# Fitting a nanobody to a Notoacmeibacter cytochrome c domain

An arginine on one of the target's helices stands out in an otherwise largely acidic site, offering both hydrogen bonding and a long side chain to lie against. The target is a cytochrome c domain-containing protein from Notoacmeibacter marinus, and the binder is a nanobody. All structures and effects on binding here are computed, not measured, and may be mistaken.

Target sequence: MIDLLARKALAWAIVLFAVSDRAFASDEIDYGQVEIAIAAVGEVTADLDYGEYLAGECVSCHAVDGPKQAQIPAIAGRNREALIRAMVEYRTGFRKNKVMQTVMTTKGNEEIAALAAWYAAKER

Starting nanobody: QVQLVESGGGLVQPRGSLRLSCAASGFTISTLAMSWYRQAPGKEREMVSTIFPSGGRTNYSDSVKGRFTISRDNAKNTVYLHMNSLKPEDTAVYYCNAAFNRNSPWGQGTQVTVSS

Backbone model:
Amino acid sequence: MIDLLARKALAWAIVLFAVSDRAFASDEIDYGQVEIAIAAVGEVTADLDYGEYLAGECVSCHAVDGPKQAQIPAIAGRNREALIRAMVEYRTGFRKNKVMQTVMTTKGNEEIAALAAWYAAKER
Amino acid sequence: QVQLVESGGGLVQPRGSLRLSCAASGFTISTLAMSWYRQAPGKEREMVSTIFPSGGRTNYSDSVKGRFTISRDNAKNTVYLHMNSLKPEDTAVYYCNAAFNRNSPWGQGTQVTVSS
Repeated sequence: MIDLLARKALAWAIVLFAVSDRAFASDEIDYGQVEIAIAAVGEVTADLDYGEYLAGECVSCHAVDGPKQAQIPAIAGRNREALIRAMVEYRTGFRKNKVMQTVMTTKGNEEIAALAAWYAAKER
Repeated sequence: QVQLVESGGGLVQPRGSLRLSCAASGFTISTLAMSWYRQAPGKEREMVSTIFPSGGRTNYSDSVKGRFTISRDNAKNTVYLHMNSLKPEDTAVYYCNAAFNRNSPWGQGTQVTVSS
């Protein structure tokens, strides 16, 4: 009887310990942290040649002379800071679109800075 | 595995100093903004300081400005918080964080206790 109670208590302790992963700070990223991430991209040196290279996978939808589908936004010539904000918001999940979120989750700060600078430099 | 490990906490007398370290593994911090947060018992976590990648630009909360210095060593993939003129109200668990994507990691934190 005592041995059975000890085994049950151990099983409960293990379950409680496993459920109590609250020791890790698991809060969702908040928009204050998103603003920090946006500012970090703004302070990375942008490489326009790298941006042109990266844009090769973007221009089929975001063509420089304007997208072919109405629901795809025209981004050539837009304000650089606004482009950074949108791309970081996709990367962090604060801006919703499955395609753009998937594209942006693979982009680091150097890639976003380069893409934003390249598109911002385009004529509309 | 992406991980942040804080260290350097301890018990210290008022007006004392401590140097906290935050070692990152599984990712590179060189192009990221890195932040220190703290959480005292019964309080919400609050931002203490942020260091930005280019030029070493820094921000501080008003409560620590002039007393704390954040720094980074990108070669060691590590961020530091040098705390001077410590006060009992600085008692908290200190965490570092790299705001990057939805699942930016937090470590276990390091306890700083300033005796009253």

Numbering is sequential along each chain, with no antibody scheme. That arginine is target R91, which the nanobody's CDR3 meets through F100 and N101. CDR2 covers target A39, A40 and E43, while CDR1 reaches target N109 and E110. Mutations are always in the nanobody, and each variant is compared with the template, the best design so far.

## The starting contacts of the three loops

The first variant combines F52P, S54D and A99L. In CDR2, F52 rests on target A39, A40 and E43, and S54 on E43; in CDR3, A99 lies against target Q33. The predicted loss is large, and no reliable binding pose emerges. Removing an aromatic ring and placing an acid beside a glutamate are both plausible causes.

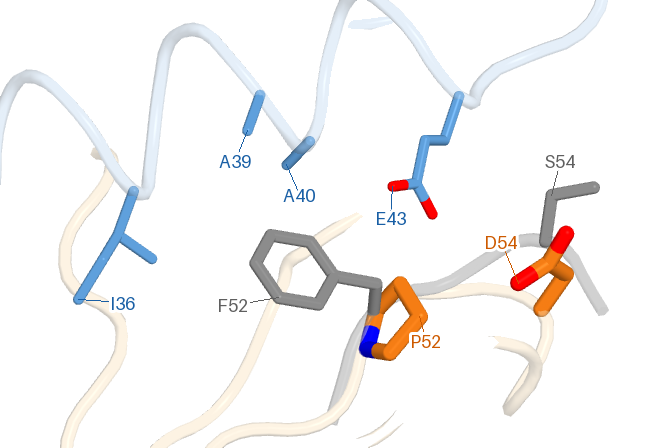
F52P and S54D overlaid on the template pose near target I36, A39, A40 and E43, with old side chains gray, new ones orange and target residues blue. Here and below, any dashes link polar atoms that lie close in one sampled model; the text goes by what most predictions agree on, which may be fewer bonds.

Next come L32S, N97Q and R102N. L32 in CDR1 grazes target N109, N97 hydrogen bonds to target Q33, and R102 brushes target E28, I29, R91 and T92. This variant ranks far worse and cannot be placed confidently. The longer glutamine may misalign the bond to Q33, though its effect is not isolated.

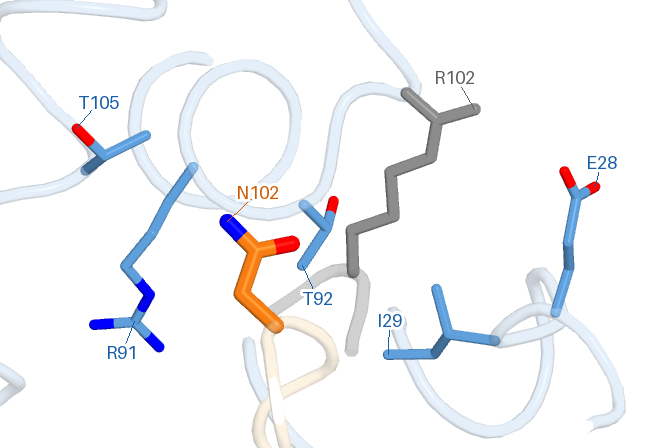
R102N overlaid on the template pose near target E28, I29, R91 and T92.

T31I, N97K and F100I alter established contacts. T31 touches target E110 and makes a backbone hydrogen bond to N109, N97 bonds to target Q33, and F100 lies on target R91 and G108 with a backbone bond to R91. Together they are predicted to impair binding severely. With the pose uncertain, the blame cannot be divided.

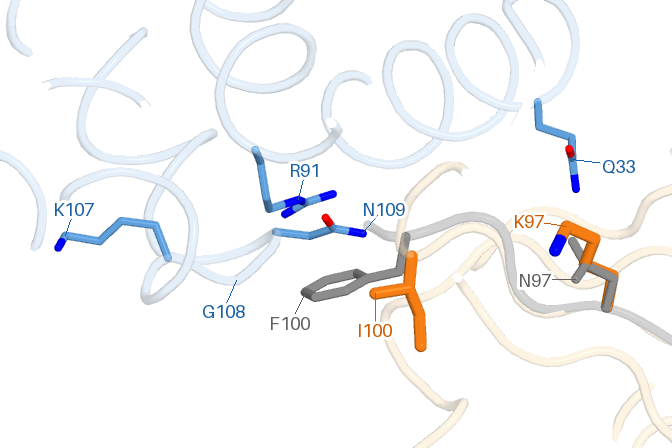
F100I and N97K overlaid on the template pose near target Q33, R91 and G108.

S104V alone replaces a CDR3 serine that only skims target I29. Predicted affinity decreases sharply, and no dependable pose remains. So faint a contact does not explain this; perhaps valine, branched at its beta carbon, disfavors the loop shape needed here.

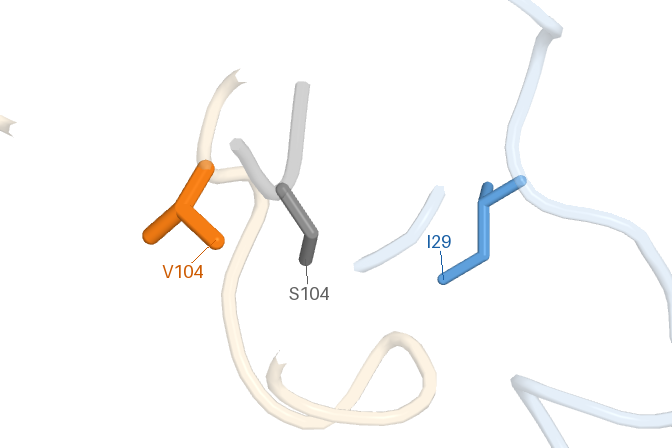
S104V overlaid on the template pose beside target I29.

## The helix carrying target Q33 and I36

A99P changes the CDR3 alanine resting on target Q33. The modelled interface improves, and this becomes the template. Proline keeps Q33 and also reaches target I36. Elsewhere, F52 gains target I36, T31 gains target V44, and framework R45 forms a salt bridge with target D27. The ring probably adds nonpolar contact while stiffening the loop in a suitable shape.

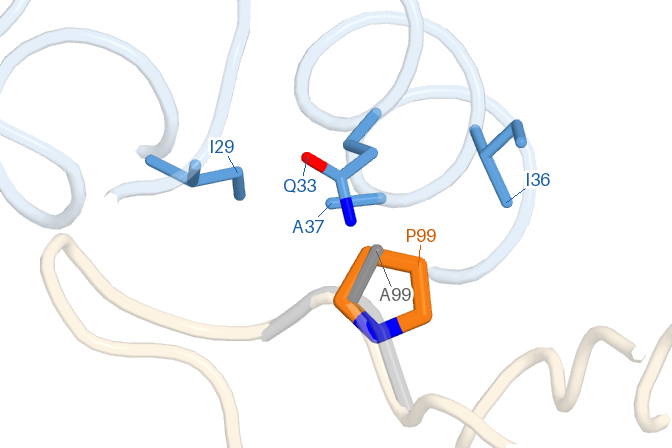
A99P with target I29, Q33, I36 and A37.

L32F, F52L and F100Y follow. L32 lightly touches target A40 and N109, F52 covers target I36, A39 and E43, and F100 sits on target R91 and G108. The result is a large predicted loss. F32 finds no stable partner, L52 gives up I36, and Y100 gives up G108. T50 picks up target I36 and S54 bonds to target E43, but T31's packing and the R45 salt bridge disappear, suggesting a poorer fit overall.

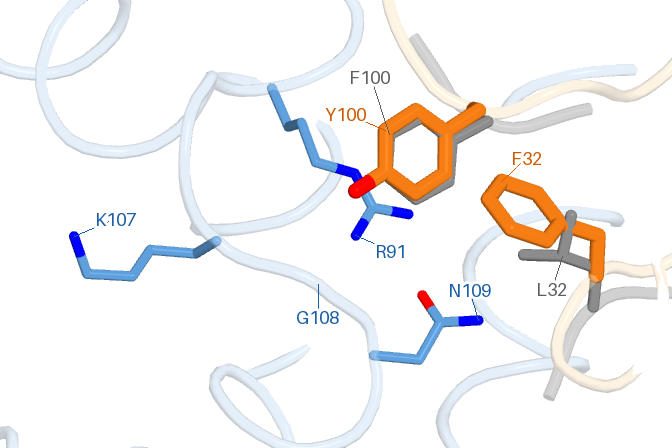
F100Y and L32F with target R91, K107, G108 and N109.

## CDR3 along target E28 and I29

R102F is tried by itself. In this template, R102 lies on target E28 and pairs backbone to backbone with target I29, though it is also near the like charge of target K96. The variant ranks far worse, with no trustworthy pose. A flexible, positive side chain probably suits the neighboring glutamate better than a rigid, nonpolar ring.

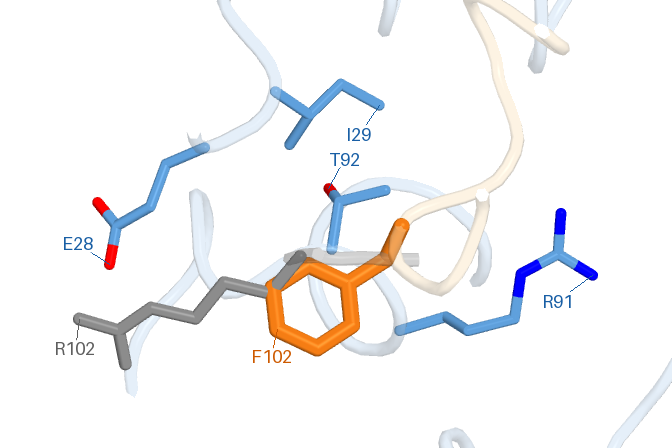
R102F overlaid on the template pose near target E28, I29, R91 and T92.

Another variant joins R102F to N101G and N103R. Flanking R102 and its contacts, N101 grazes target I29, R91 and T92, and N103 grazes target S26 and E28. The modelled interface deteriorates greatly. The pose shifts and R45 loses its salt bridge. F102 keeps the backbone bond but leans on target T92 instead of E28, while G101 and R103 make only glancing contact. R102F could account for the loss.

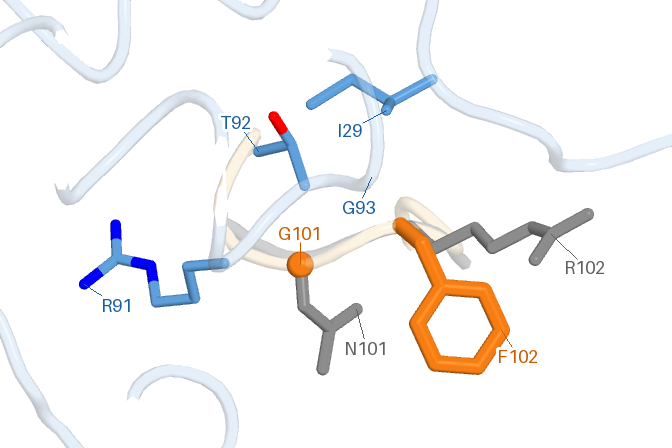
R102F and N101G near target I29, R91 and T92, with the old binder overlaid on the new pose.

R102F and N103R are then paired with S104N, whose serine brushes target D27 and I29. Again the predicted loss is large, and the pose is unreliable. Since R102F does comparable harm alone, this says little about the other two mutations.

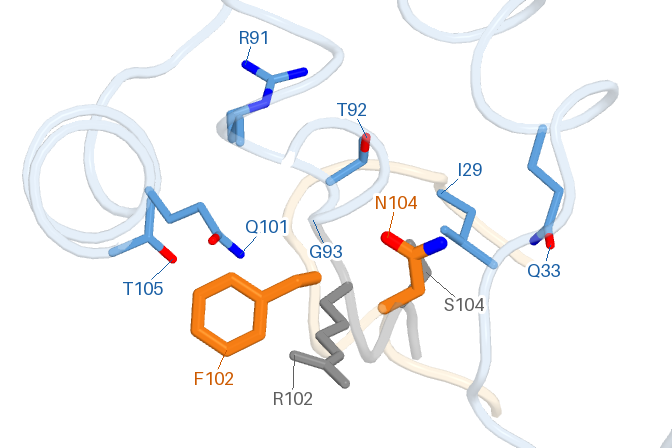
R102F and S104N with target I29, Q33, R91 and T92.

P99A, F100Y and R102S replace the residues lying on target Q33 and I36, R91 and G108, and E28 and I29, respectively. Predicted affinity decreases, though less steeply. Y100 preserves the phenylalanine's contacts and N101 settles against target R91, but A99 loses I36, and S102 loses both the E28 packing and the I29 backbone bond. Those losses are the likely cause.

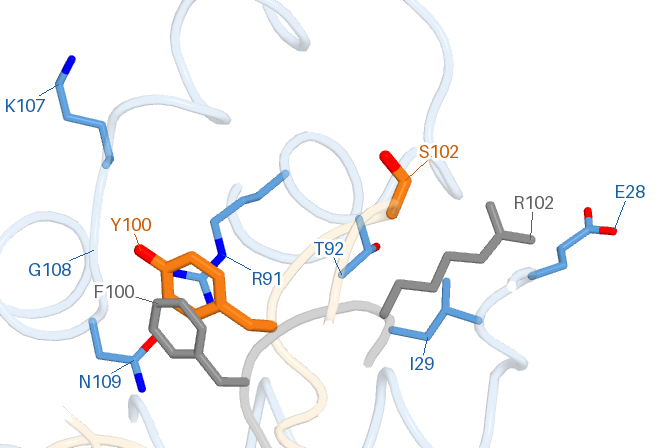
F100Y and R102S with target E28, I29, R91 and G108.

L32S, R102F and N103S change R102 along with two marginal contacts, L32 at target A40 and N109, and N103 at target S26 and E28. This set ranks far worse and yields no convincing pose. R102F is again a sufficient explanation.

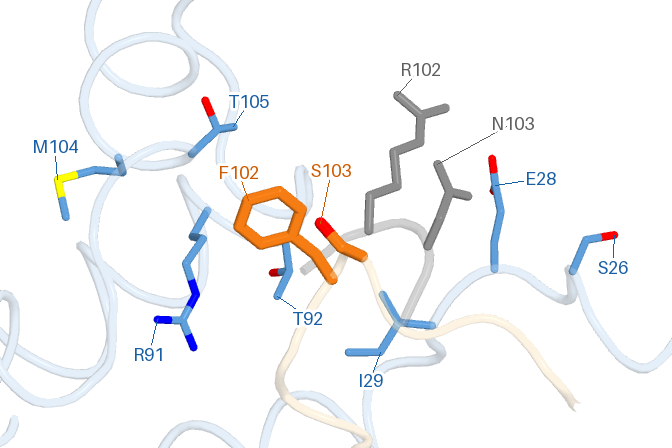
R102F and N103S overlaid on the template pose near target S26, E28, I29 and T92.

## CDR1 and the contact with target R91

The next variant carries T31N, L32S and F100Y. T31 touches target V44 and hydrogen bonds to N109 and E110, L32 skims target A40 and N109, and F100 holds target R91 and G108. It is predicted to impair binding greatly. N31 reproduces the threonine's contacts, S32 still grazes N109, and S54 gains a bond to target E43, but Y100 loses G108 and the backbone bond to R91. That may matter, as may a role for L32 in supporting CDR1.

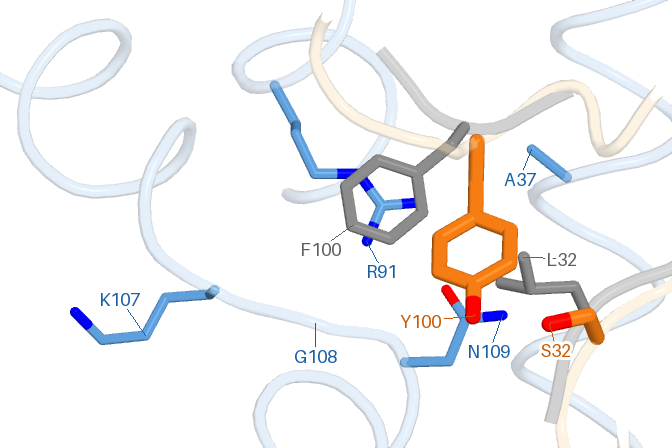
F100Y and L32S with target A37, R91, G108 and N109.

S35V, F100H and N101G come next. S35 in CDR1 only just reaches target I36, F100 sits on target R91 and G108, and N101 brushes target I29, R91 and T92. The outcome is a predicted gain, so all three enter the template. V35 packs against I36, while H100 gives up G108 but adds a hydrogen bond to R91; G101 stays peripheral. Framework Y37 now bonds to target Q33, and P53 and S54 gain contacts with target E43. Valine plausibly suits the nonpolar isoleucine, and neutral histidine can accept a bond from arginine, but neither is tested alone.

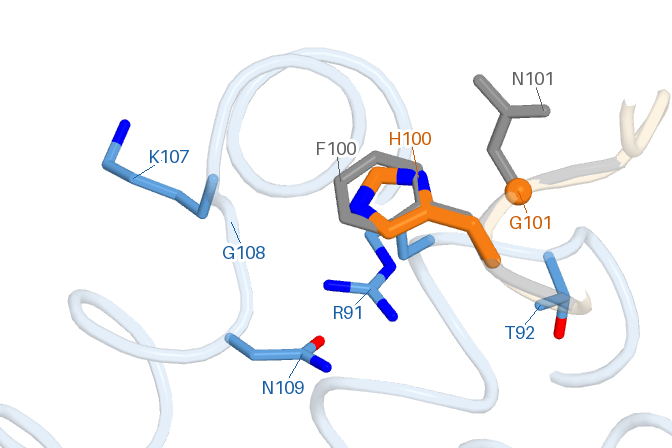
F100H and N101G with target R91, T92, G108 and N109.

## The acidic flanks at target E43 and D27

F52H, R57Y and S104N alter the ring covering target I36, A39 and E43, the arginine salt-bridged to E43, and the serine near target D27 and I29. Predicted affinity decreases sharply, leaving no confident placement. A polar histidine may cover the nonpolar helix face poorly, and tyrosine cannot replace the charge.

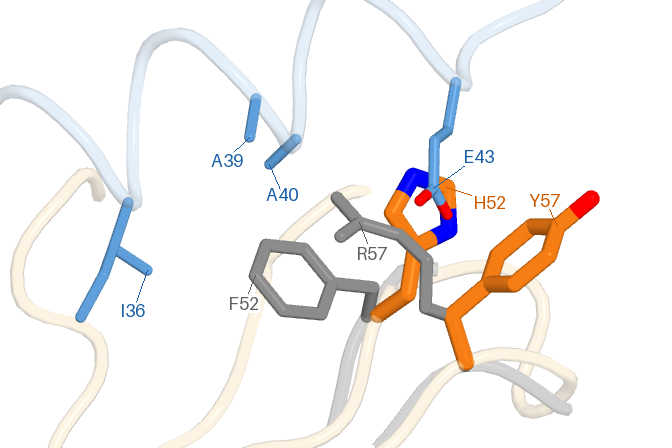
F52H and R57Y overlaid on the template pose near target I36, A39, A40 and E43.

S104T adds just a methyl group to the serine skimming target D27 and I29. The modelled interface deteriorates greatly. T104 has no lasting target contact, V35 leaves target I36, and hydrogen bonds from N97 to target Q33 and H100 to target R91 are lost. Threonine is beta-branched like valine, which supports the idea that branching here distorts CDR3.

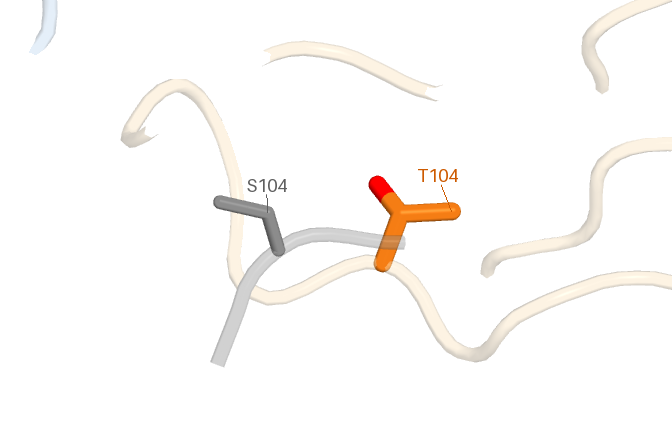
S104T, with the old binder overlaid on the new pose.

S54Y, R57S and R102Q replace a serine hydrogen bonded to target E43 and the arginines now salt-bridged to target E43 and E28. The variant ranks far worse, without a credible pose. Removing positive charge at both acidic flanks is a likely reason, and tyrosine may also crowd E43.

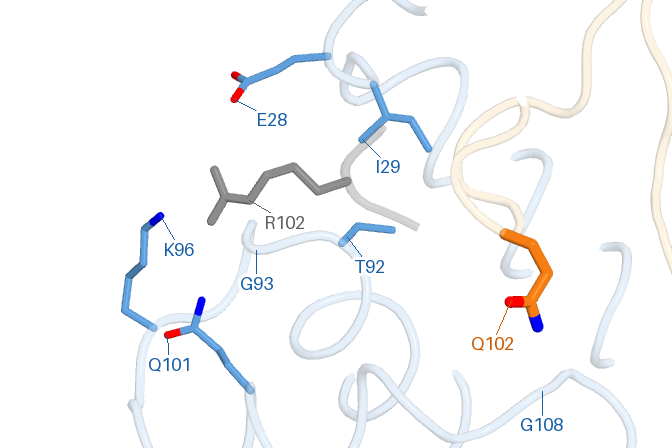
R102Q overlaid on the template pose near target E28, I29, T92 and K96.

G56S, N103R and S104N change a CDR2 glycine with no regular target contact, an asparagine grazing target D27 and E28, and the serine near target D27 and I29. Predicted affinity increases, making this the template. R103 forms salt bridges with D27 and E28, and N104 pairs backbone to backbone with D27. S56 stays clear of the target, and R57 loses its bridge to target E43. The new CDR3 contacts probably outweigh that loss. N103R and S104N both appeared in losing variants, but alongside R102F or changes at F52 and R57, which may have masked them.

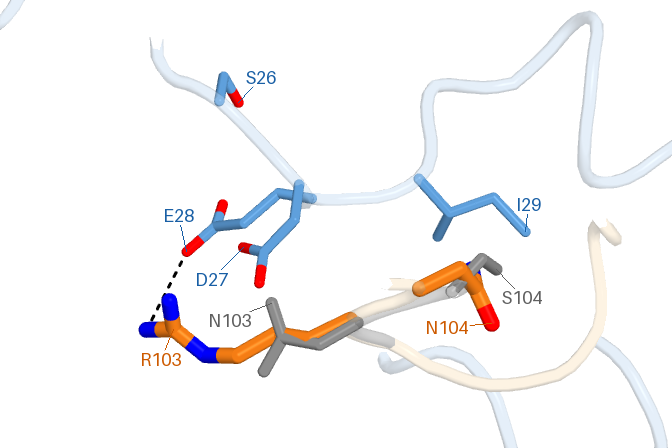
N103R and S104N with target S26, D27, E28 and I29.

## What this target wants

That last variant is the best overall, carrying S35V, G56S, A99P, F100H, N101G, N103R and S104N. It ranks far better than the start, and its predicted interface is confident.

Final nanobody: QVQLVESGGGLVQPRGSLRLSCAASGFTISTLAMVWYRQAPGKEREMVSTIFPSGSRTNYSDSVKGRFTISRDNAKNTVYLHMNSLKPEDTAVYYCNAPHGRRNPWGQGTQVTVSS

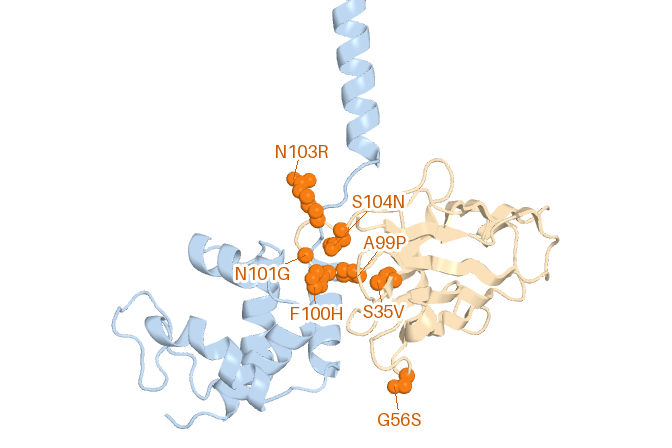
The whole final complex, target pale blue and binder pale orange, with side chains that differ from the start as orange spheres.

The predictions favor nonpolar cover over target I36, A39 and A40, supplied by V35, M47, F52, P53 and P99, with A99P the only gain isolated. Around it they favor well-placed polar groups: Y37 and N97 for target Q33, S54 for target E43, and H100 for target R91. T31 holds the edge at target V44, N109 and E110.

Along the target's acidic loop, they favor arginines at 102 and 103, with R103 bridging D27 and E28, backbone bonds from R102 to I29 and N104 to D27, and framework W106 against S26 and D27.

The clearest things to avoid are phenylalanine at 102 and beta-branched residues at 104, each predicted to be very costly alone. Replacing L32, F52 or N97, or putting tyrosine at 100, also accompanies predicted losses every time, though only in combination with other mutations.